Client: Which surface of the target, a bacterial CoA-binding protein, does this 80-residue minibinder cover?

Consultant: Mostly loops, along with neighboring strand and helix residues, a mix of nonpolar and charged side chains. Every structure and binding effect here is a model's prediction, not an experimental finding.

Client: The target is: MVVNKTMKIKKERVAVIGASNKPQRYSYKAIEALVRNGHEAIPFNPALKEVLGINVTNKIEDITGAIDTVTLYVGPDRIAAMAESIAALKPKRIIANPGAESEVMRQTAEKNGIEYIEACTLVMLSTGQF

The starting binder is: GKLSELEMVLGFKLDDFAGDILKEVKKVKFDKKKVEKIIKKYAKEIVDDIMKNYESKLSKKELYKLQYKEVKKWVMKQLQ

Predicted structure:
């Protein structure tokens, strides 16, 4: 059987935990870069309505559909409190950006078969490592 | 450990401003009056931002009291 070689470059649905509407914040820059690189950014923040023309999700259970990557831009206390909810999204991987590293998240991800990476999402995007 | 919706809002916004707060606090960390002024300034700025983006059952004054406590707690932890 001949497989059609028109398979598209894989685009990801990426949950951005800790979205910000401040352009100087790395989560803002990450959303911008994700979209520029052809990914679907799904911003999450319980106290933000919109960023870069994208509606922000305010409750984690309202994130619907398959999530390929979760990228974390909040402090470890918030991440620890959300670790089970983040794992429930069943992403293929979780990226903990600088300042978002969490042992609780690492252990929760490993228990659920989710890859946990401590890295800068912007660097991964710019170097082709994303 | 689950946090209430309000606690999540206060925490996410603190995290969003944390770098700016720490930068200012480090400049004056041995002057308790100046540190307190910075805490009050950012608690007010954060509440103003929350009220643009989140429908709270609490008044602006009530939100300020809660956010001030969270900012102060966090700042004091950073200065230890």
């Amino acid at each position: 059987m001949v497989v059609n070689k028109t398979m598209k470059i894989k685009k990801e649905r990426v949950a951005v935990i800790g979205a910000s509407n401040k352009p100087q914040r790395y989560s803002y820059k990450a959303i911008e870069a994700l979209v520029r690189n052809g990914h679907e950014a799904i911003p999450f923040n319980p106290a933000l309505k919109e960023v870069l023309g994208i509606n922000v999700t305010n409750k984690i259970e309202d994130i619907t559909g398959a999530i390929d990557t979760v990228t974390l831009y909040v402090g470890p206390d918030r991440i620890a409190a959300m670790a089970e909810s983040i794992a429930a999204l069943k992403p293929k991987r979780i990226i903990a950006n600088p300042g978002a590293e969490s042992e609780v998240m690492r252990q929760t991800a490993e228990k659920n078969g989710i890859e946990y990476i401590e890295a800068c999402t912007l660097v991964m995007l710019s170097t082709g490592q994303f | 450990g689950k946090l209430s919706e309000l606690e999540m809002v206060l925490g996410f916004k603190l995290d969003d401003f944390a770098g700016d707060i720490l930068k200012e606090v480090k400049k004056v960390k041995f002057d308790k009056k100046k540190v307190e002024k910075i805490i009050k300034k950012y608690a007010k700025e954060i509440v103003d931002d929350i009220m643009k983006n989140y429908e709270s059952k609490l008044s602006k004054k009530e939100l300020y009291k809660l956010q001030y406590k969270e900012v102060k707690k966090w700042v004091m932890k950073q200065l230890q």

Swaps are always in the binder. The first candidate has M8E and F17Y in helix 1, and K32E in helix 2. M8 rests on target M82, F17 on target K22, and K32 makes no lasting contact. Is it likely to be stickier?

Consultant: Yes, likely stickier, so it becomes the incumbent. E8 lies against target P46, Y17 stays on K22, and E32 remains uninvolved. Binder D49 and K77 gain salt bridges to target K22 and D77, which may help, although binder K13 loses its hydrogen bond to the A47 backbone and sits near the like-charged K22. No single swap can take the credit.

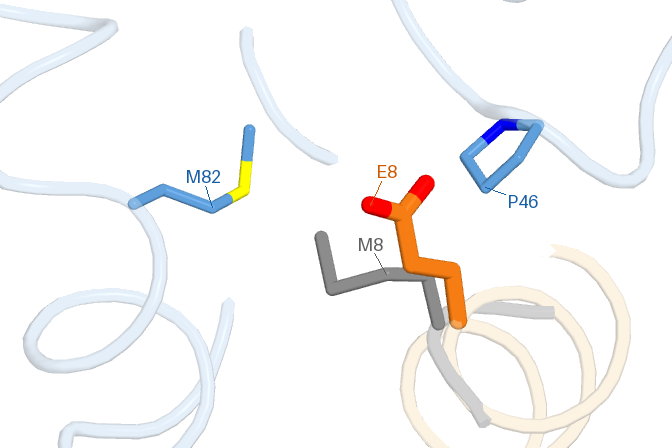
M8E beside target P46 and M82, with the old side chain gray, the new one orange and target residues blue. The close-ups each come from a single predicted structure, whose polar contacts are dashed; the text goes by what most predictions agree on, which may be fewer bonds.

Client: Gain, loss or no change from V9A and K13M in helix 1? V9 touches target P46 and A47, while K13 lies on A47, close to K22.

Consultant: A predicted gain, and this is the new incumbent. A9 and M13 keep those P46 and A47 contacts. Methionine removes a positive charge beside target K22, plausibly easing repulsion, and alanine may let the helix settle closer. Binder E5 now pairs with target K59, D15 presses against R78, and I50 reaches A47.

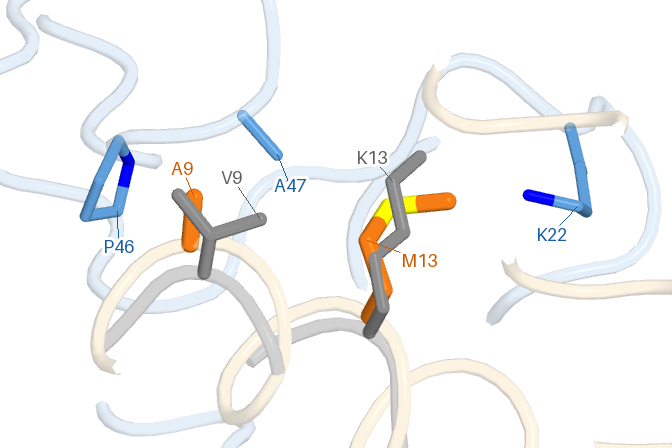
V9A and K13M with target K22, P46 and A47.

Client: Would G11F, D49Y and K77R be worth keeping? G11's backbone hydrogen-bonds to target R78. D49 in helix 2 pairs with target K22, and K77 in helix 3 with target D77.

Consultant: No, predicted binding declines sharply. F11 lies on R78, R77 keeps its pairing, and Y49 trades its salt bridge for contacts with target N21 and L48. Binder D15 loses its salt bridge to R78, perhaps because the new ring crowds that arginine.

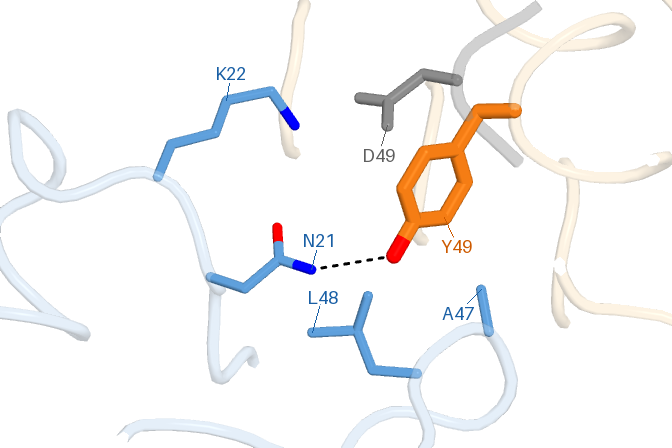
D49Y with target N21, K22, A47 and L48.

Client: Is the A9E, N53E variant predicted to be the better binder? A9 sits on target P46 and A47; N53, in helix 2, only grazes target N21 and A47 through K49.

Consultant: No, predicted far worse. E9 keeps the same neighbors and E53 hydrogen-bonds to N21 and touches L48, but binder I50 leaves A47. A charged group probably suits the nonpolar P46 and A47 patch poorly.

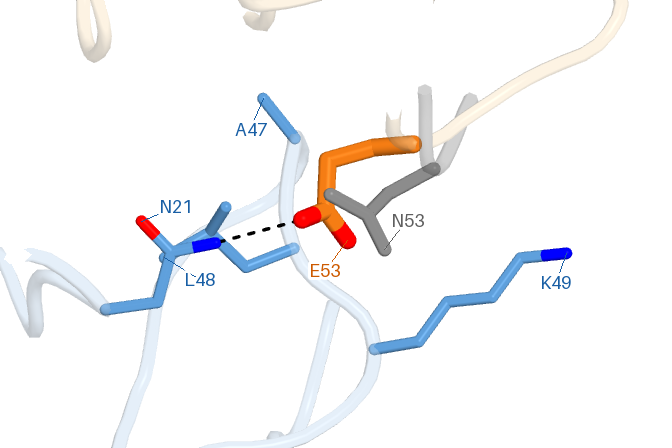
N53E with target N21, A47, L48 and K49.

Client: Verdict on F12H and D20R in helix 1? F12 nestles among target I17, G18, F44, N45, P46, V74, R78 and M82, and D20 pairs with target R25.

Consultant: Strongly detrimental, as modelled. H12 retains only P46 and R78, and R20 merely brushes K22. A smaller, polar ring seems a poor filling for this largely hydrophobic pocket, and the charge reversal forfeits a salt bridge.

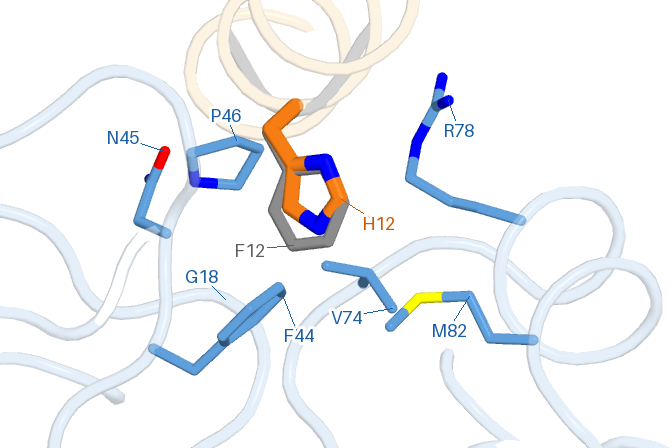
F12H with target G18, F44, N45, P46, V74, R78 and M82.

Client: Are F12Y and D16E likely to make it stickier? F12 fills that pocket, while D16 hydrogen-bonds to target S20 and, through its backbone, R25, and forms salt bridges with K22 and R25.

Consultant: No, likely much less sticky. Y12 loses target I17 and M82. E16 keeps the S20 bond and salt bridges but not the backbone bond, and binder Y17 slips off K22. The hydroxyl may be unwelcome in the pocket, or the longer acid may displace the helix.

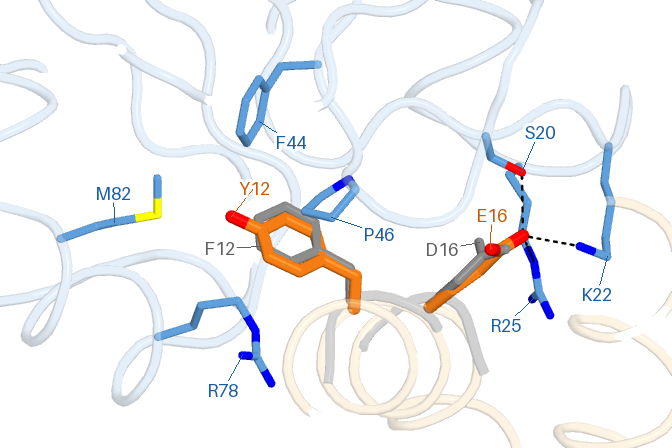
F12Y and D16E with target S20, K22, R25, F44, P46, R78 and M82.

Client: Gain, loss or no change from F12I, Y17F and D20S? The old residues occupy the pocket, lean on target K22 and pair with target R25, respectively.

Consultant: A large predicted loss, with no reliable placement of the binder, so new contacts are unknown. The starting binder docks with F17, so I suspect the branched isoleucine or the missing acid more.

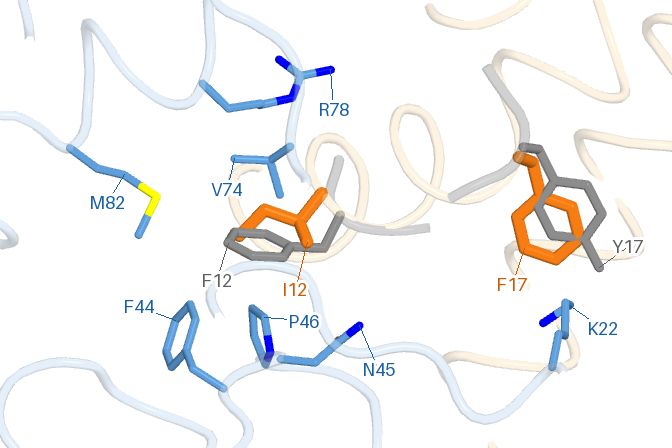
F12I and Y17F with target K22, F44, N45, P46, V74, R78 and M82.

Client: Would E5D, F12L and N53Q be worth adopting? E5 pairs with target K59, F12 is in the pocket, and N53 skims the loop around target L48.

Consultant: No, binding is expected to fall steeply. D5 keeps its salt bridge, and Q53 touches L48 and hydrogen-bonds to the K49 backbone. But L12 no longer reaches target I17, G18, F44 or M82, suggesting that the pocket needs the ring's size and shape as well as hydrophobicity.

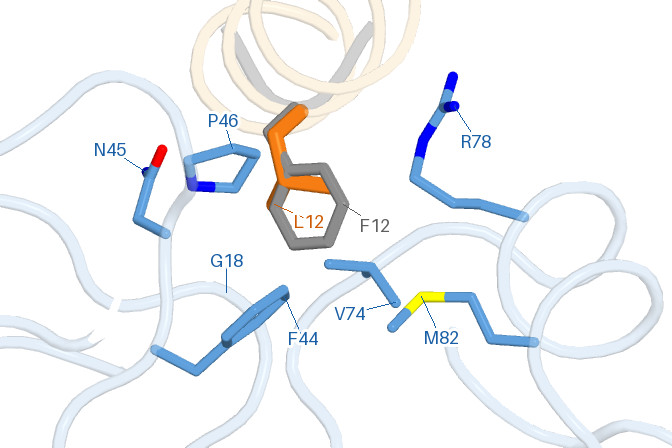
F12L with target G18, F44, N45, P46, V74, R78 and M82.

Client: Is a candidate with A9Y, D20K and D49G predicted to bind better? A9 meets target P46 and A47, and the aspartates pair with target R25 and K22.

Consultant: No, predicted far worse, and its docking is too uncertain to read. Removing acids that face a positive surface could explain it, as could forcing a ring into alanine's place.

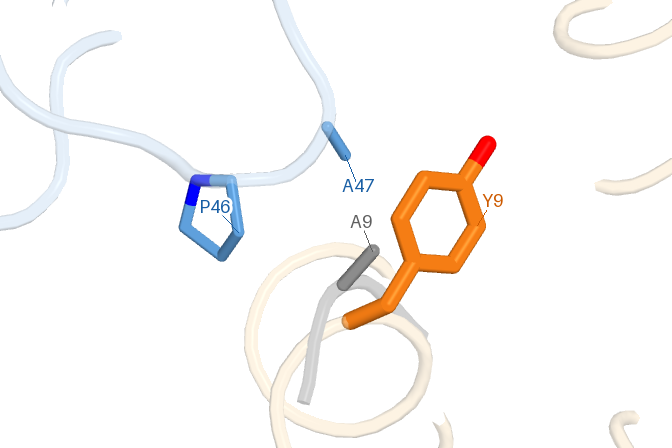
A9Y with target P46 and A47.

Client: Verdict on E8M and Y17L? E8 touches target P46, and Y17 rests on target K22.

Consultant: Detrimental in the prediction. The restored M8 contacts target R78 and M82, while L17 hardly reaches K22 or R25. Binder G11 loses its bond to R78, and D49 its bridge to K22. An aromatic ring may support that lysine better, though either swap could be responsible.

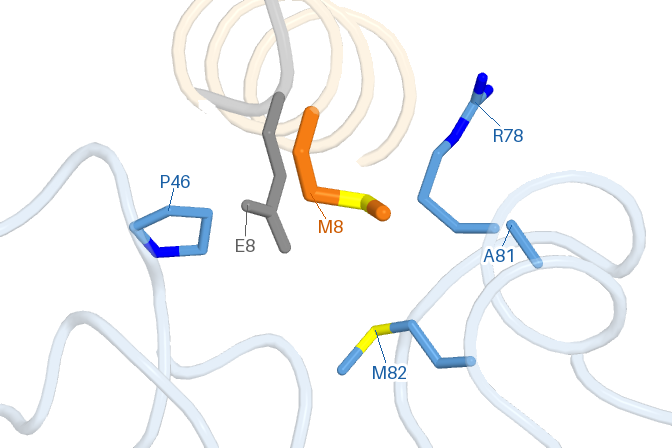
E8M with target P46, R78, A81 and M82.

Client: Are Y17E and Y54L likely to add stickiness? Y17 lies along target K22; Y54, in a binder loop, just brushes target P46 and A47.

Consultant: No, likely less sticky. L54 stays marginal. E17 forms salt bridges with K22 and R25, but binder D49 loses its own to K22. The new acid may compete for that lysine while giving up the ring's packing.

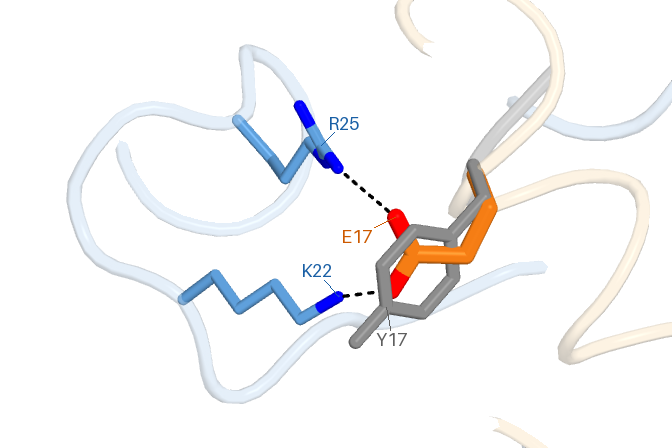
Y17E with target K22 and R25.

Client: Gain, loss or no change from F12S and Y17D, which replace the rings in the pocket and on target K22?

Consultant: A heavy computed loss, and no trustworthy binding arrangement emerges. Serine would presumably leave the pocket mostly empty, and an added acid nearby seems unable to compensate.

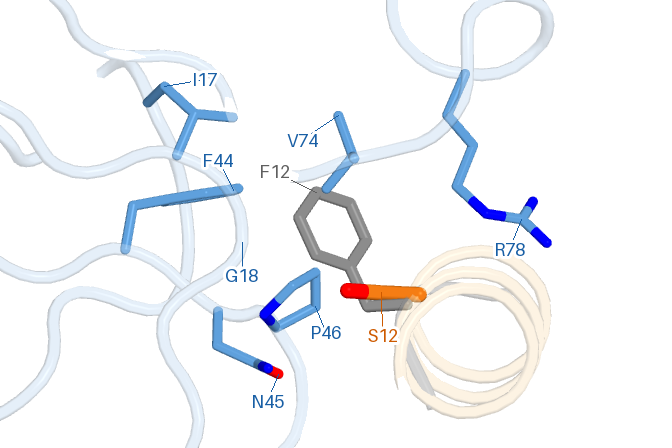
F12S with target I17, G18, F44, N45, P46, V74 and R78.

Client: Would A9F and Y54F be worth keeping? A9 sits against target P46 and A47, which Y54 touches only lightly.

Consultant: No, modelled binding drops greatly. F9 keeps those neighbors and F54 meets A47 and K49. However, binder F12 loses target I17, E5 loses K59, and I50 loses A47. Bulk at position 9 may wedge the partners apart.

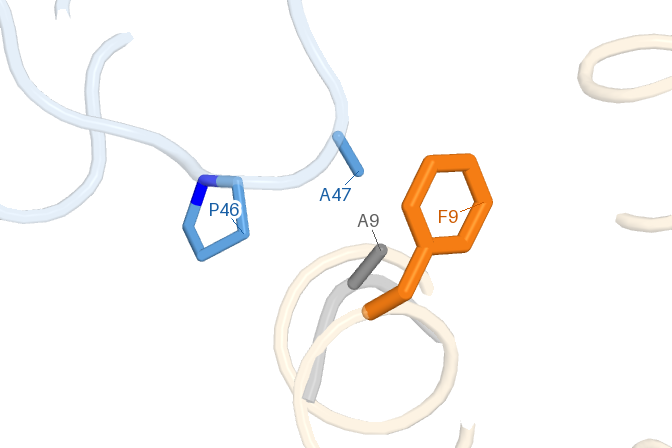
A9F with target P46 and A47.

Client: Is the Y17H, N53D, Y54L variant the better binder? Y17 rests on target K22, while N53 and Y54 skim the loop around target A47.

Consultant: No, predicted far worse, without a dependable docked structure. There are no contacts to explain why.

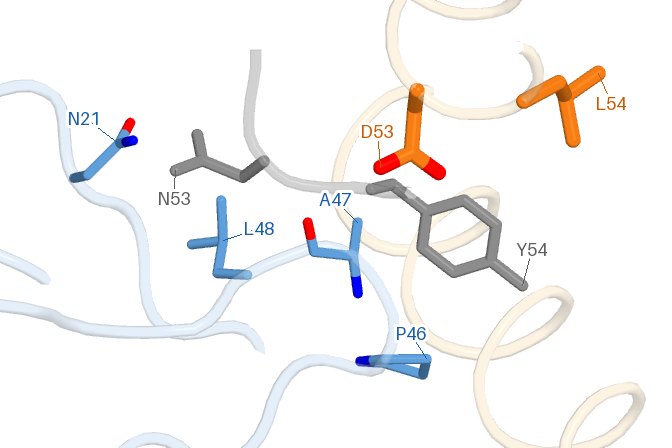
N53D and Y54L, with the variant laid onto the incumbent's pose, beside target N21, P46, A47 and L48.

Client: Verdict on A9G and D49N? A9 contacts target P46 and A47, and D49 pairs with target K22.

Consultant: Predicted to be highly detrimental. G9 scarcely touches the loop, and N49 has no stable partner, although binder N53 now meets target K49. Alanine's methyl and aspartate's charge may both matter, and glycine can also loosen a helix.

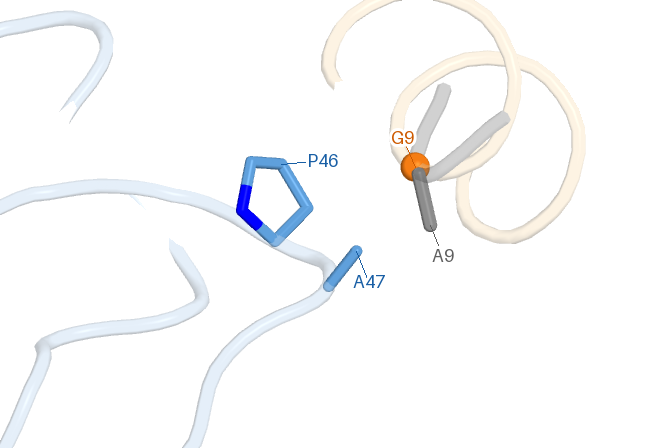
A9G with target P46 and A47.

Client: Are E8V, N53I and K77Y likely to make it stickier? E8 lies on target P46, N53 grazes the loop around target L48, and K77 pairs with target D77.

Consultant: No, likely far less sticky. I53 settles on target A47 and K49, and binder Y54 engages P46. But V8 has little contact, Y77 has none that lasts, and binder D49 parts from K22. The added packing apparently cannot repay the lost salt bridges.

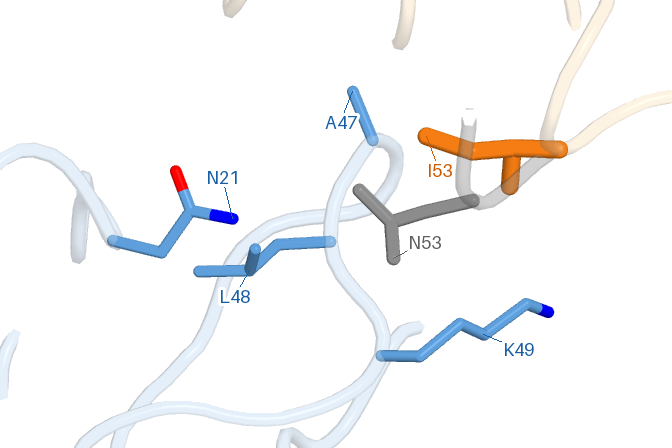
N53I with target N21, A47, L48 and K49.

Client: Gain, loss or no change from G11S, N53L and K77M? G11's backbone bonds to target R78, N53 skims that same loop, and K77 pairs with target D77.

Consultant: A large predicted loss. S11 adds a hydrogen bond to R78, and L53 lies against target A47 through K49. Yet M77 has no steady partner, binder D15 loses V74 and G75, and F12 loses I17. The new edge contacts may come at the center's expense.

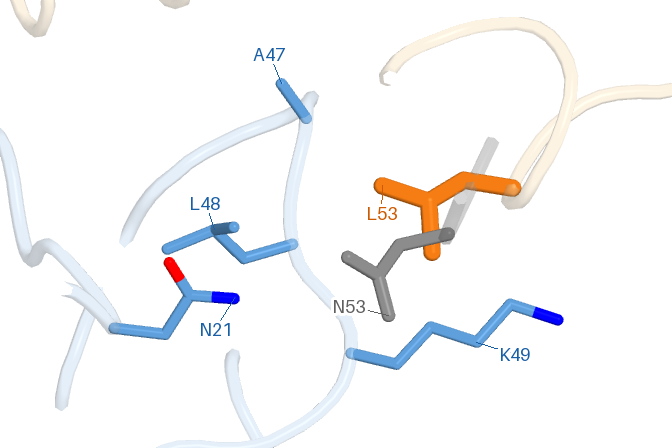
N53L with target N21, A47, L48 and K49.

Client: Which design comes out best overall?

Consultant: The second candidate, carrying M8E, V9A, K13M, F17Y and K32E. It is predicted to bind far better than the start, with a confidently modelled interface.

Its sequence is: GKLSELEEALGFMLDDYAGDILKEVKKVKFDEKKVEKIIKKYAKEIVDDIMKNYESKLSKKELYKLQYKEVKKWVMKQLQ

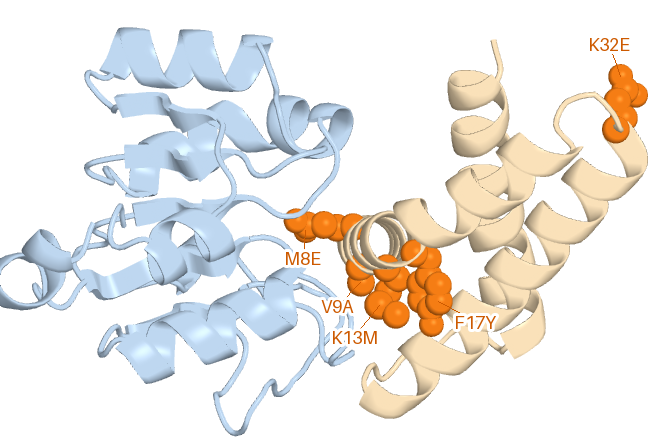
The final complex, with the target pale blue, the binder pale orange and side chains that differ from the start as orange spheres.

Client: What does this target want from a binder?

Consultant: Swaps come in groups, so individual preferences are inferences. The predictions favor helix 1 carrying the interface, with phenylalanine at binder position 12 filling the pocket around target F44, V74 and M82. Around it they favor alanine at 9, glycine at 11, uncharged methionine at 13 and tyrosine at 17.

They also favor matched charges: binder E5 with target K59, D15 with R78, D16 with K22 and R25, D20 with R25, D49 with K22, and binder K77 with target D77. They argue against replacing F12, enlarging or removing the side chain at 9, placing positive charge near target K22 and R25, and trading salt bridges for extra contacts around binder positions 53 and 54.